Client: What is the starting design, and how does it sit on its target?

Consultant: It is a nanobody against TsaE, a tRNA threonylcarbamoyladenosine biosynthesis protein from Alphaproteobacteria. Every structure and binding change here is a computational prediction, not an observation.

Target: MDEPRHDLFRITVETEAGTGRVASALGECLRLGDCVLLQGDLGAGKTAFARALIRSLAGDAQLIVPSPTFTLSQIYDLPDFALTHFDLYRLGEAEDVFDLGWDDARADGVTLVEWPERLGSLAPPTALLVRLDAIGGRDNEINEAEGRQICLCGNAGWKPRLELNFS

Starting nanobody: EVQLVESGGGLVQAGGSLGLSCSASGLTSRIVIMGWYRQAPGKQREFVARITRYRRIRYADTVKGRFTISRDNAKNTVYLQMNSLKPEDTAVYYCSSQLNNGRRYWGQGTLVTVSS

Computed backbone of the complex, before any changes:
């Protein structure tokens, strides 16, 4: 029985640095076994969010965080848990995620997933969904469109975990 | 590429002990996690134990307390000490390695037979 996700917090940020601060604040709330799903259109800032989150958890703002667009995953052995960053854009079938070691990644630590739509029904119902939307479509904006709306969506269990950092 | 060579398998009586080792060669600097899996005849391959480069360890519930995994990072070798063996532990044991890009490599396997 899947418990539905609810919009728990909505944050508007004006800059990539703001996106990074949201990612860092989320990182402080994560525990072994958590799954974070990053949803948004191409260019919505999913990789920038992931990079900021990983750097925050590693305690290293200079850490090289390559995009796993072609390798589909990248593993970080962080201080508190392993983190596996998946980019599933090029995933064939949803079940192919098991060939990437999905079950082991989930058990070893935190999983961070770009393009979670490719998981279909394999997406954990307990995962936190981070939905990123570019603030755009206004004709009078400056060409530097770094603004984002970030929704943190999860089941009821996520709300008390996030409240200290997002309320 | 990574190549993995297991050793140490064999026949042992129930209650006995056996040690396995697995040496990695090739792109060993990129290995983050090494581990052991096993496959009994007619069954699916199952997780036994995994260990990270910083020696964070996870065991399957069925072996916890009886098996001990360790690794020697300088030799790129992972070990599995199996104590209090049961007939249910009979399987081909496979060494695994996983690189920082998620790619997994497997050894050829070593047979462990536990007689009652």
């Amino acid at each position: 029985m899947d418990e539905p996700r609810h919009d728990l917090f909505r944050i508007t940020v004006e800059t990539e640095a703001g996106t990074g601060r949201v990612a860092s604040a989320l990182g402080e709330c994560l525990r072994l076994g958590d799954c974070v799903l990053l949803q948004g259109d191409l260019g919505a800032g999913k990789t920038a969010f992931a990079r900021a989150l990983i750097r925050s958890l590693a305690g290293d703002a200079q850490l090289i965080v390559p995009s796993p667009t072609f390798t589909l995953s990248q593993i970080y052995d962080l201080p508190d848990f392993a983190l596996t960053h998946f980019d599933l854009y090029r995933l064939g079938e949803a079940e192919d995620v098991f060939d990437l070691g999905w079950d082991d990644a989930r058990a070893d630590g935190v999983t961070l997933v770009e393009w979670p739509e490719r998981l279909g029904s394999l997406a954990p119902p307990t995962a936190l969904l981070v939905r990123l939307d570019a603030i755009g479509g206004r004709d009078n904006e400056i060409n530097e469109a770094e603004g984002r709306q970030i929704c943190l969506c999860g089941n009821a269990g996520w709300k008390p975990r996030l409240e200290l950092n997002f309320s | 590429e990574v190549q993995l060579v297991e050793s140490g398998g064999g026949l042992v009586q129930a209650g006995g002990s056996l040690g396995l080792s697995c040496s990695a060669s090739g792109l060993t600097s990129r290995i983050v996690i090494m581990g052991w899996y096993r496959q009994a005849p007619g069954k699916q391959r199952e997780f036994v134990a995994r260990i990270t480069r910083y020696r964070r360890i996870r065991y399957a519930d069925t072996v916890k307390g009886r098996f001990t995994i360790s690794r020697d990072n300088a030799k790129n070798t992972v070990y599995l000490q199996m104590n209090s063996l049961k007939p249910e532990d009979t399987a081909v044991y496979y060494c695994s390695s996983q690189l920082n890009n998620g790619r997994r490599y497997w050894g050829q396997g070593t047979l462990v037979t536990v007689s009652s």

Numbering runs sequentially along each chain, not by an antibody scheme. The nanobody's CDR3 lies along the target's S73–I75 strand, and its CDR2 gathers around target D77. Binder Y37, R50, R58 and R104 face a helix carrying the acidic D104 and D108.

Client: What happens with R50L and L99E in the binder?

Consultant: Predicted binding is greatly reduced, and the mutant has no reliable pose. In the starting design, CDR2's R50 forms salt bridges with target D104 and D108, which leucine cannot make. CDR3's L99 only grazes target I75, but glutamate brings negative charge toward an acidic surface. Either replacement could be responsible.

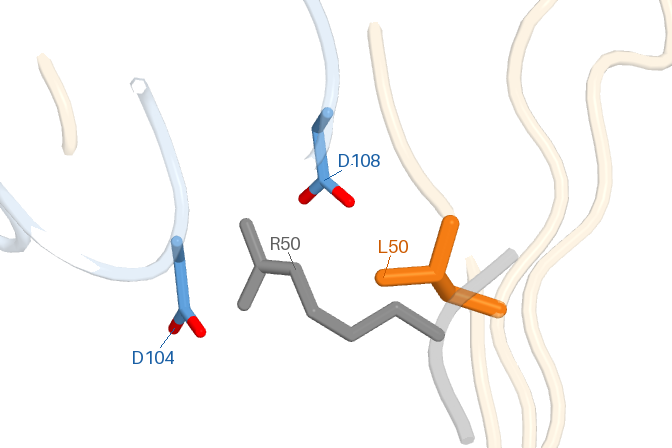
R50L beside target D104 and D108, with the old side chain gray, the new one orange and target residues blue. Dashes in these pictures mark polar contacts in a single prediction; the text goes by what most predictions agree on, which may be fewer bonds.

Client: And Q98I with N100S, both in CDR3?

Consultant: The pair is predicted to be very harmful, leaving the nanobody's placement uncertain. Binder Q98 rests against target I75, while binder N100 hydrogen-bonds through its backbone to Q74 and I75. Serine could in principle keep those bonds, so a change in loop shape is one possible explanation. The starting design remains the incumbent.

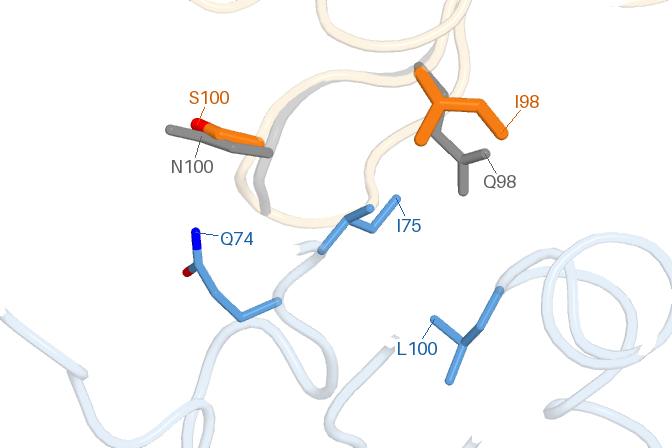
Q98I and N100S laid onto the earlier pose, near target Q74, I75 and L100.

Client: What about N101D and G102S, further along that loop?

Consultant: Predicted binding is improved, and this mutant becomes the incumbent. Binder D101 still lies against target T71, although the backbone hydrogen bond from N101 to target S73 is gone. Binder G102 only brushed S73 and I75, whereas serine hydrogen-bonds to S73. A small polar group may suit this strand, but the two effects cannot be separated.

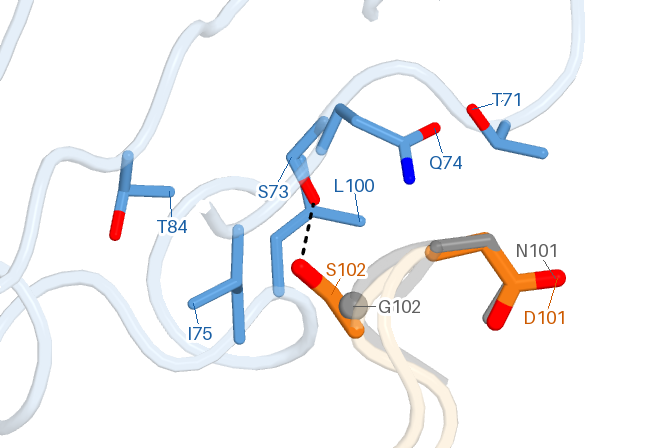
N101D and G102S with target T71, S73, Q74 and I75.

Client: How does Q98F with D101H fare?

Consultant: It is predicted to destabilize the complex severely, and no dependable pose emerges. The incumbent's Q98 and D101 sit against target I75 and T71, respectively. Both replacements introduce rings, which may crowd CDR3 against the target.

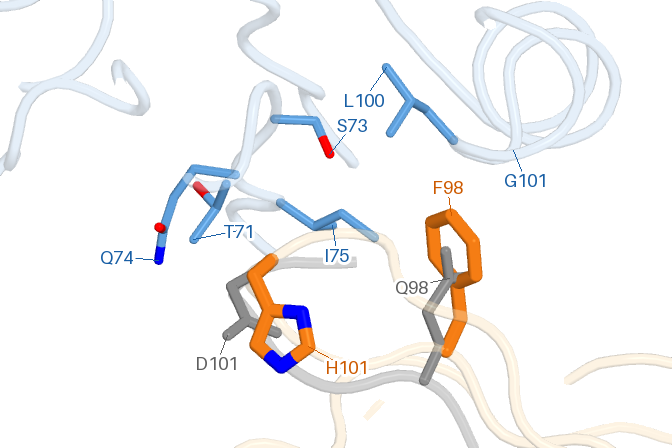
Q98F and D101H near target T71, S73 and I75.

Client: Suppose the binder takes two tyrosines, R56Y and D101Y?

Consultant: Predicted binding is sharply reduced, with the docking unresolved. In the incumbent, CDR2's R56 forms a salt bridge with target D77, hydrogen-bonds to the backbone of L78 and P79, and leans on F81. Tyrosine lacks its charge and multiple hydrogen-bond donors. The other tyrosine may also be too bulky beside target T71.

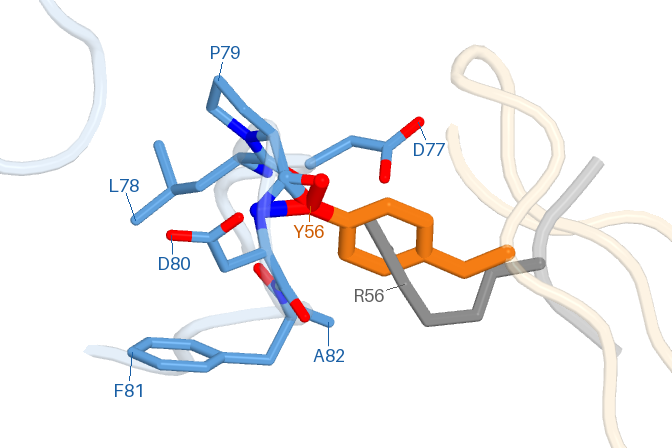
R56Y beside the target stretch from D77 to A82.

Client: What does R56I with S102L do?

Consultant: It is predicted to diminish binding greatly, again without a credible pose. Isoleucine cannot reproduce the polar contacts of binder R56, and leucine lacks the hydroxyl that binder S102 can offer target S73. The mutant gives up hydrogen-bonding side chains in both CDR2 and CDR3, so either could matter.

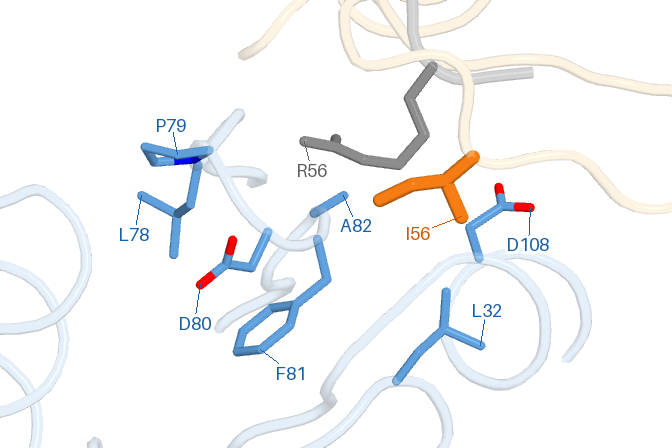
R56I near target L78, P79, D80 and F81.

Client: And R55G, in CDR2?

Consultant: That is predicted to be harmless, with binding essentially unchanged. Neither arginine nor glycine makes a lasting contact with the target, which suggests this side chain is dispensable. The incumbent keeps R55.

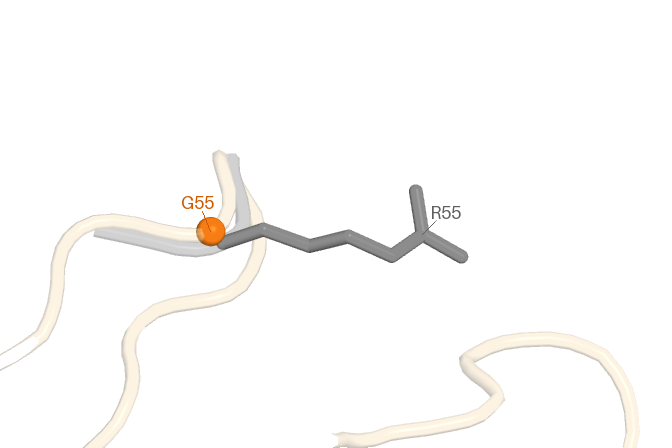
R55G, with no target residue close enough to draw.

Client: What about R56I by itself?

Consultant: Predicted binding is reduced, though less than when S102L accompanies it, which suggests that leucine adds its own cost. Isoleucine nestles against target D80 and F81 but loses the salt bridge to D77 and the bonds to the target backbone. Binder R53 picks up a salt bridge to D77 and Y54 meets target P79, while T52 loses its packing against D77 and Y54 its backbone bond there. The new contacts apparently fall short of what arginine provides, so R56 stays.

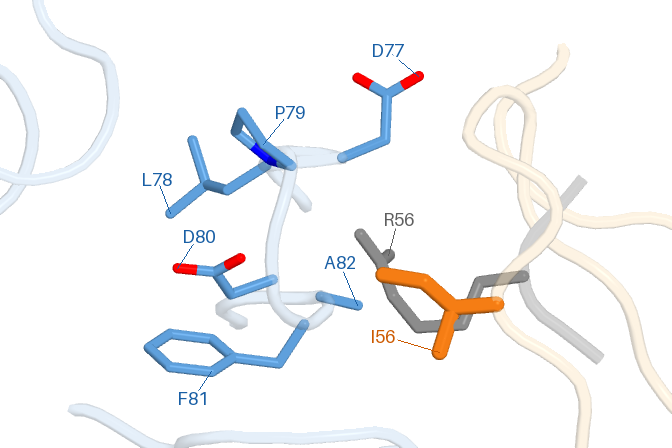
R56I with target D77, L78, P79, D80 and F81.

Client: How does the binder respond to R58N?

Consultant: This single replacement is predicted to be highly harmful. CDR2's R58 forms salt bridges with target D104 and D108 and lies against A107. The shorter, neutral asparagine scarcely reaches A107 and D108, and added packing of binder R50 on D108 does not compensate. This helix seems to need both reach and positive charge.

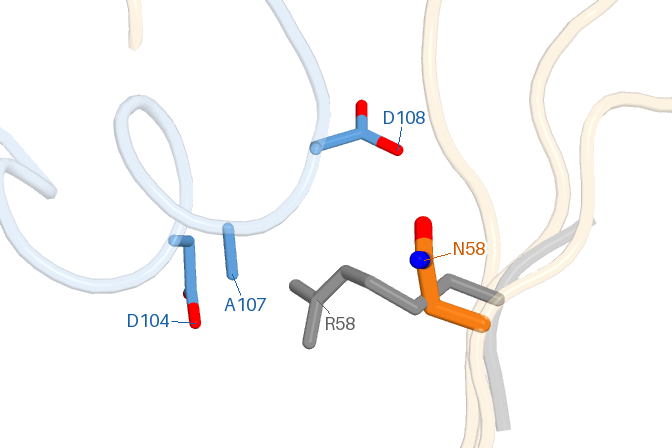
R58N facing target D104, A107 and D108.

Client: And T52R together with R58N?

Consultant: Predicted binding is again greatly reduced, and the pose is now unreliable. Binder T52 sits snugly against target D77 and hydrogen-bonds to it, so arginine may be too long despite its complementary charge. Because R58N is so costly alone, we learn only that T52R does not rescue it.

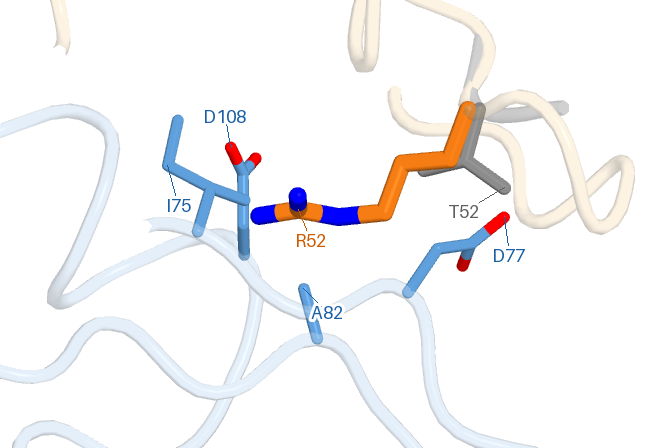
T52R laid onto the earlier pose, near target I75, D77, A82 and D108.

Client: What comes of V32F with N100I?

Consultant: They are predicted to destabilize the complex badly, and the nanobody finds no settled position. The incumbent's V32, in CDR1, only skims target I75 and D77, but phenylalanine may overfill that gap. The branched isoleucine might disturb the backbone bonds from binder N100 to target Q74 and I75. Neither is tested alone.

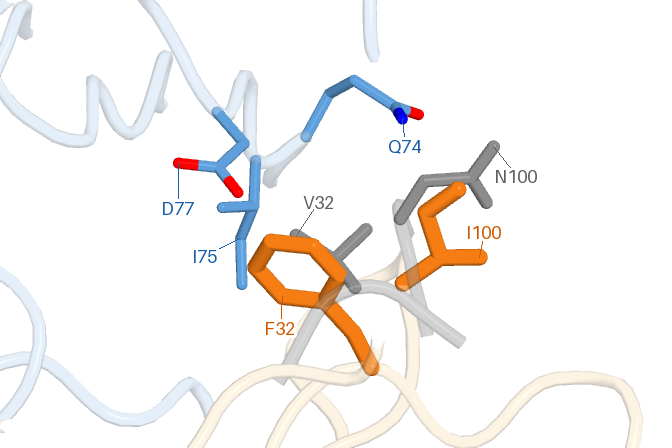
V32F and N100I near target Q74, I75 and D77.

Client: What about Y54G, in CDR2?

Consultant: It is predicted to boost binding, and the mutant becomes the incumbent. Glycine keeps the backbone hydrogen bond to target D77 but gives up the tyrosine's packing there, and a backbone bond from binder R53 to D77 also disappears. The contacts do not explain the gain. Perhaps glycine lets the loop turn with less strain.

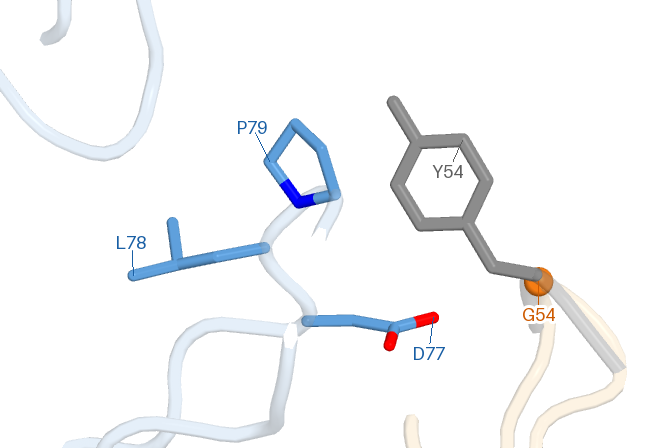
Y54G beside target D77, L78 and P79.

Client: And R30S, in CDR1?

Consultant: Predicted binding is reduced, so R30 stays. Neither side chain contacts the target consistently, so the cause is unclear. Arginine might support the loop's shape or attract the acidic surface from a distance.

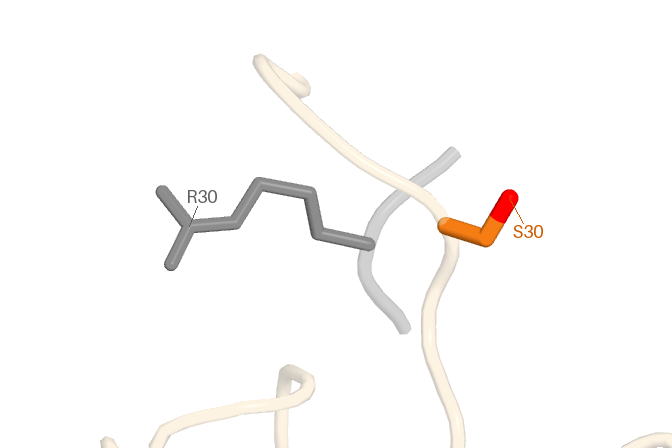
R30S, with no target residue near enough to show.

Client: How do G54N and R58V do together?

Consultant: The combination is predicted to diminish binding steeply, and the incumbent stands. Binder N54 adds hydrogen bonds and packing at target D77, and binder R53 regains its backbone bond there. Valine, however, loses both of R58's salt bridges and only grazes target D108, against which binder R50 now packs. The resemblance to R58N points to the missing arginine, although G54N is not isolated.

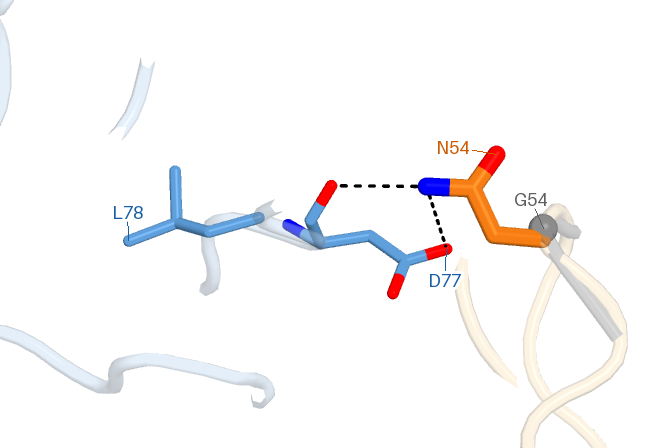
G54N with target D77 and L78.

Client: What about L99A and R104Y, in CDR3?

Consultant: Together they are predicted to be helpful, and both are carried forward. Alanine, like leucine, makes only glancing contact with target I75. Binder Y104 trades the arginine's salt bridge with target D104 for a hydrogen bond and lays its ring against target G101. Binder D101 also gains a backbone bond to target S73. A glycine's exposed backbone may suit a flat ring, but the credit belongs to the pair.

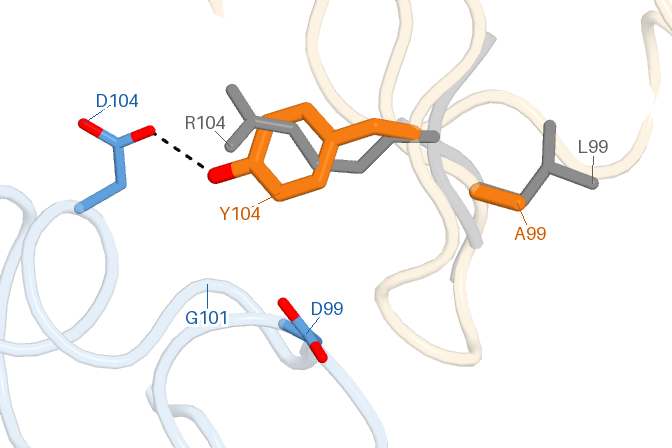
L99A and R104Y with target D99, G101 and D104.

Client: Which design is best overall?

Consultant: The one carrying Y54G, L99A, N101D, G102S and R104Y. Its predicted binding is greatly improved over the start, and its interface is modelled with confidence.

Final nanobody: EVQLVESGGGLVQAGGSLGLSCSASGLTSRIVIMGWYRQAPGKQREFVARITRGRRIRYADTVKGRFTISRDNAKNTVYLQMNSLKPEDTAVYYCSSQANDSRYYWGQGTLVTVSS

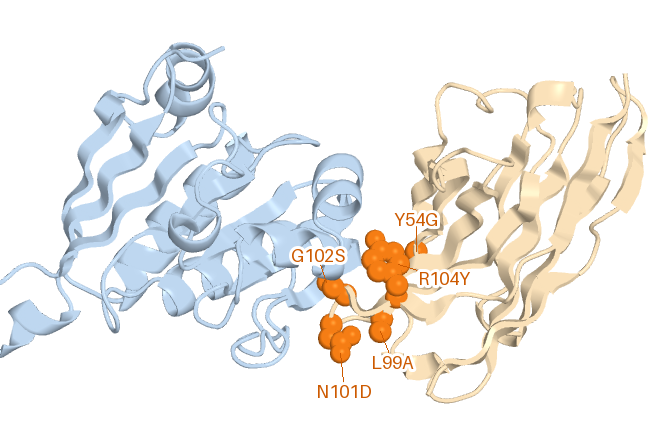
The final complex, with the target pale blue, the binder pale orange and the side chains that differ from the start as orange spheres.

Client: So what does this target want from a binder?

Consultant: The predictions favor long, positive side chains facing target D104 and D108. Binder R58 has the clearest support, with R50 sharing those salt bridges and Y37 and Y104 hydrogen-bonding to D104. Near target D77, they favor a compact, polar T52 and a glycine at binder position 54. They also favor arginine at 56, which in the final model bonds to the target backbone from L78 to D80 and rests on F81.

Along the target's S73–I75 strand, the favored design has backbone bonds from binder N100 and D101, a small hydrogen-bonding S102, and I33 and Q98 against I75. The predictions argue against neutral replacements at binder positions 56 and 58, and against losing R30 despite its lack of steady contact. Rings or branched hydrophobic residues at binder 98 and 100–102 also look risky, though that evidence comes only from paired replacements.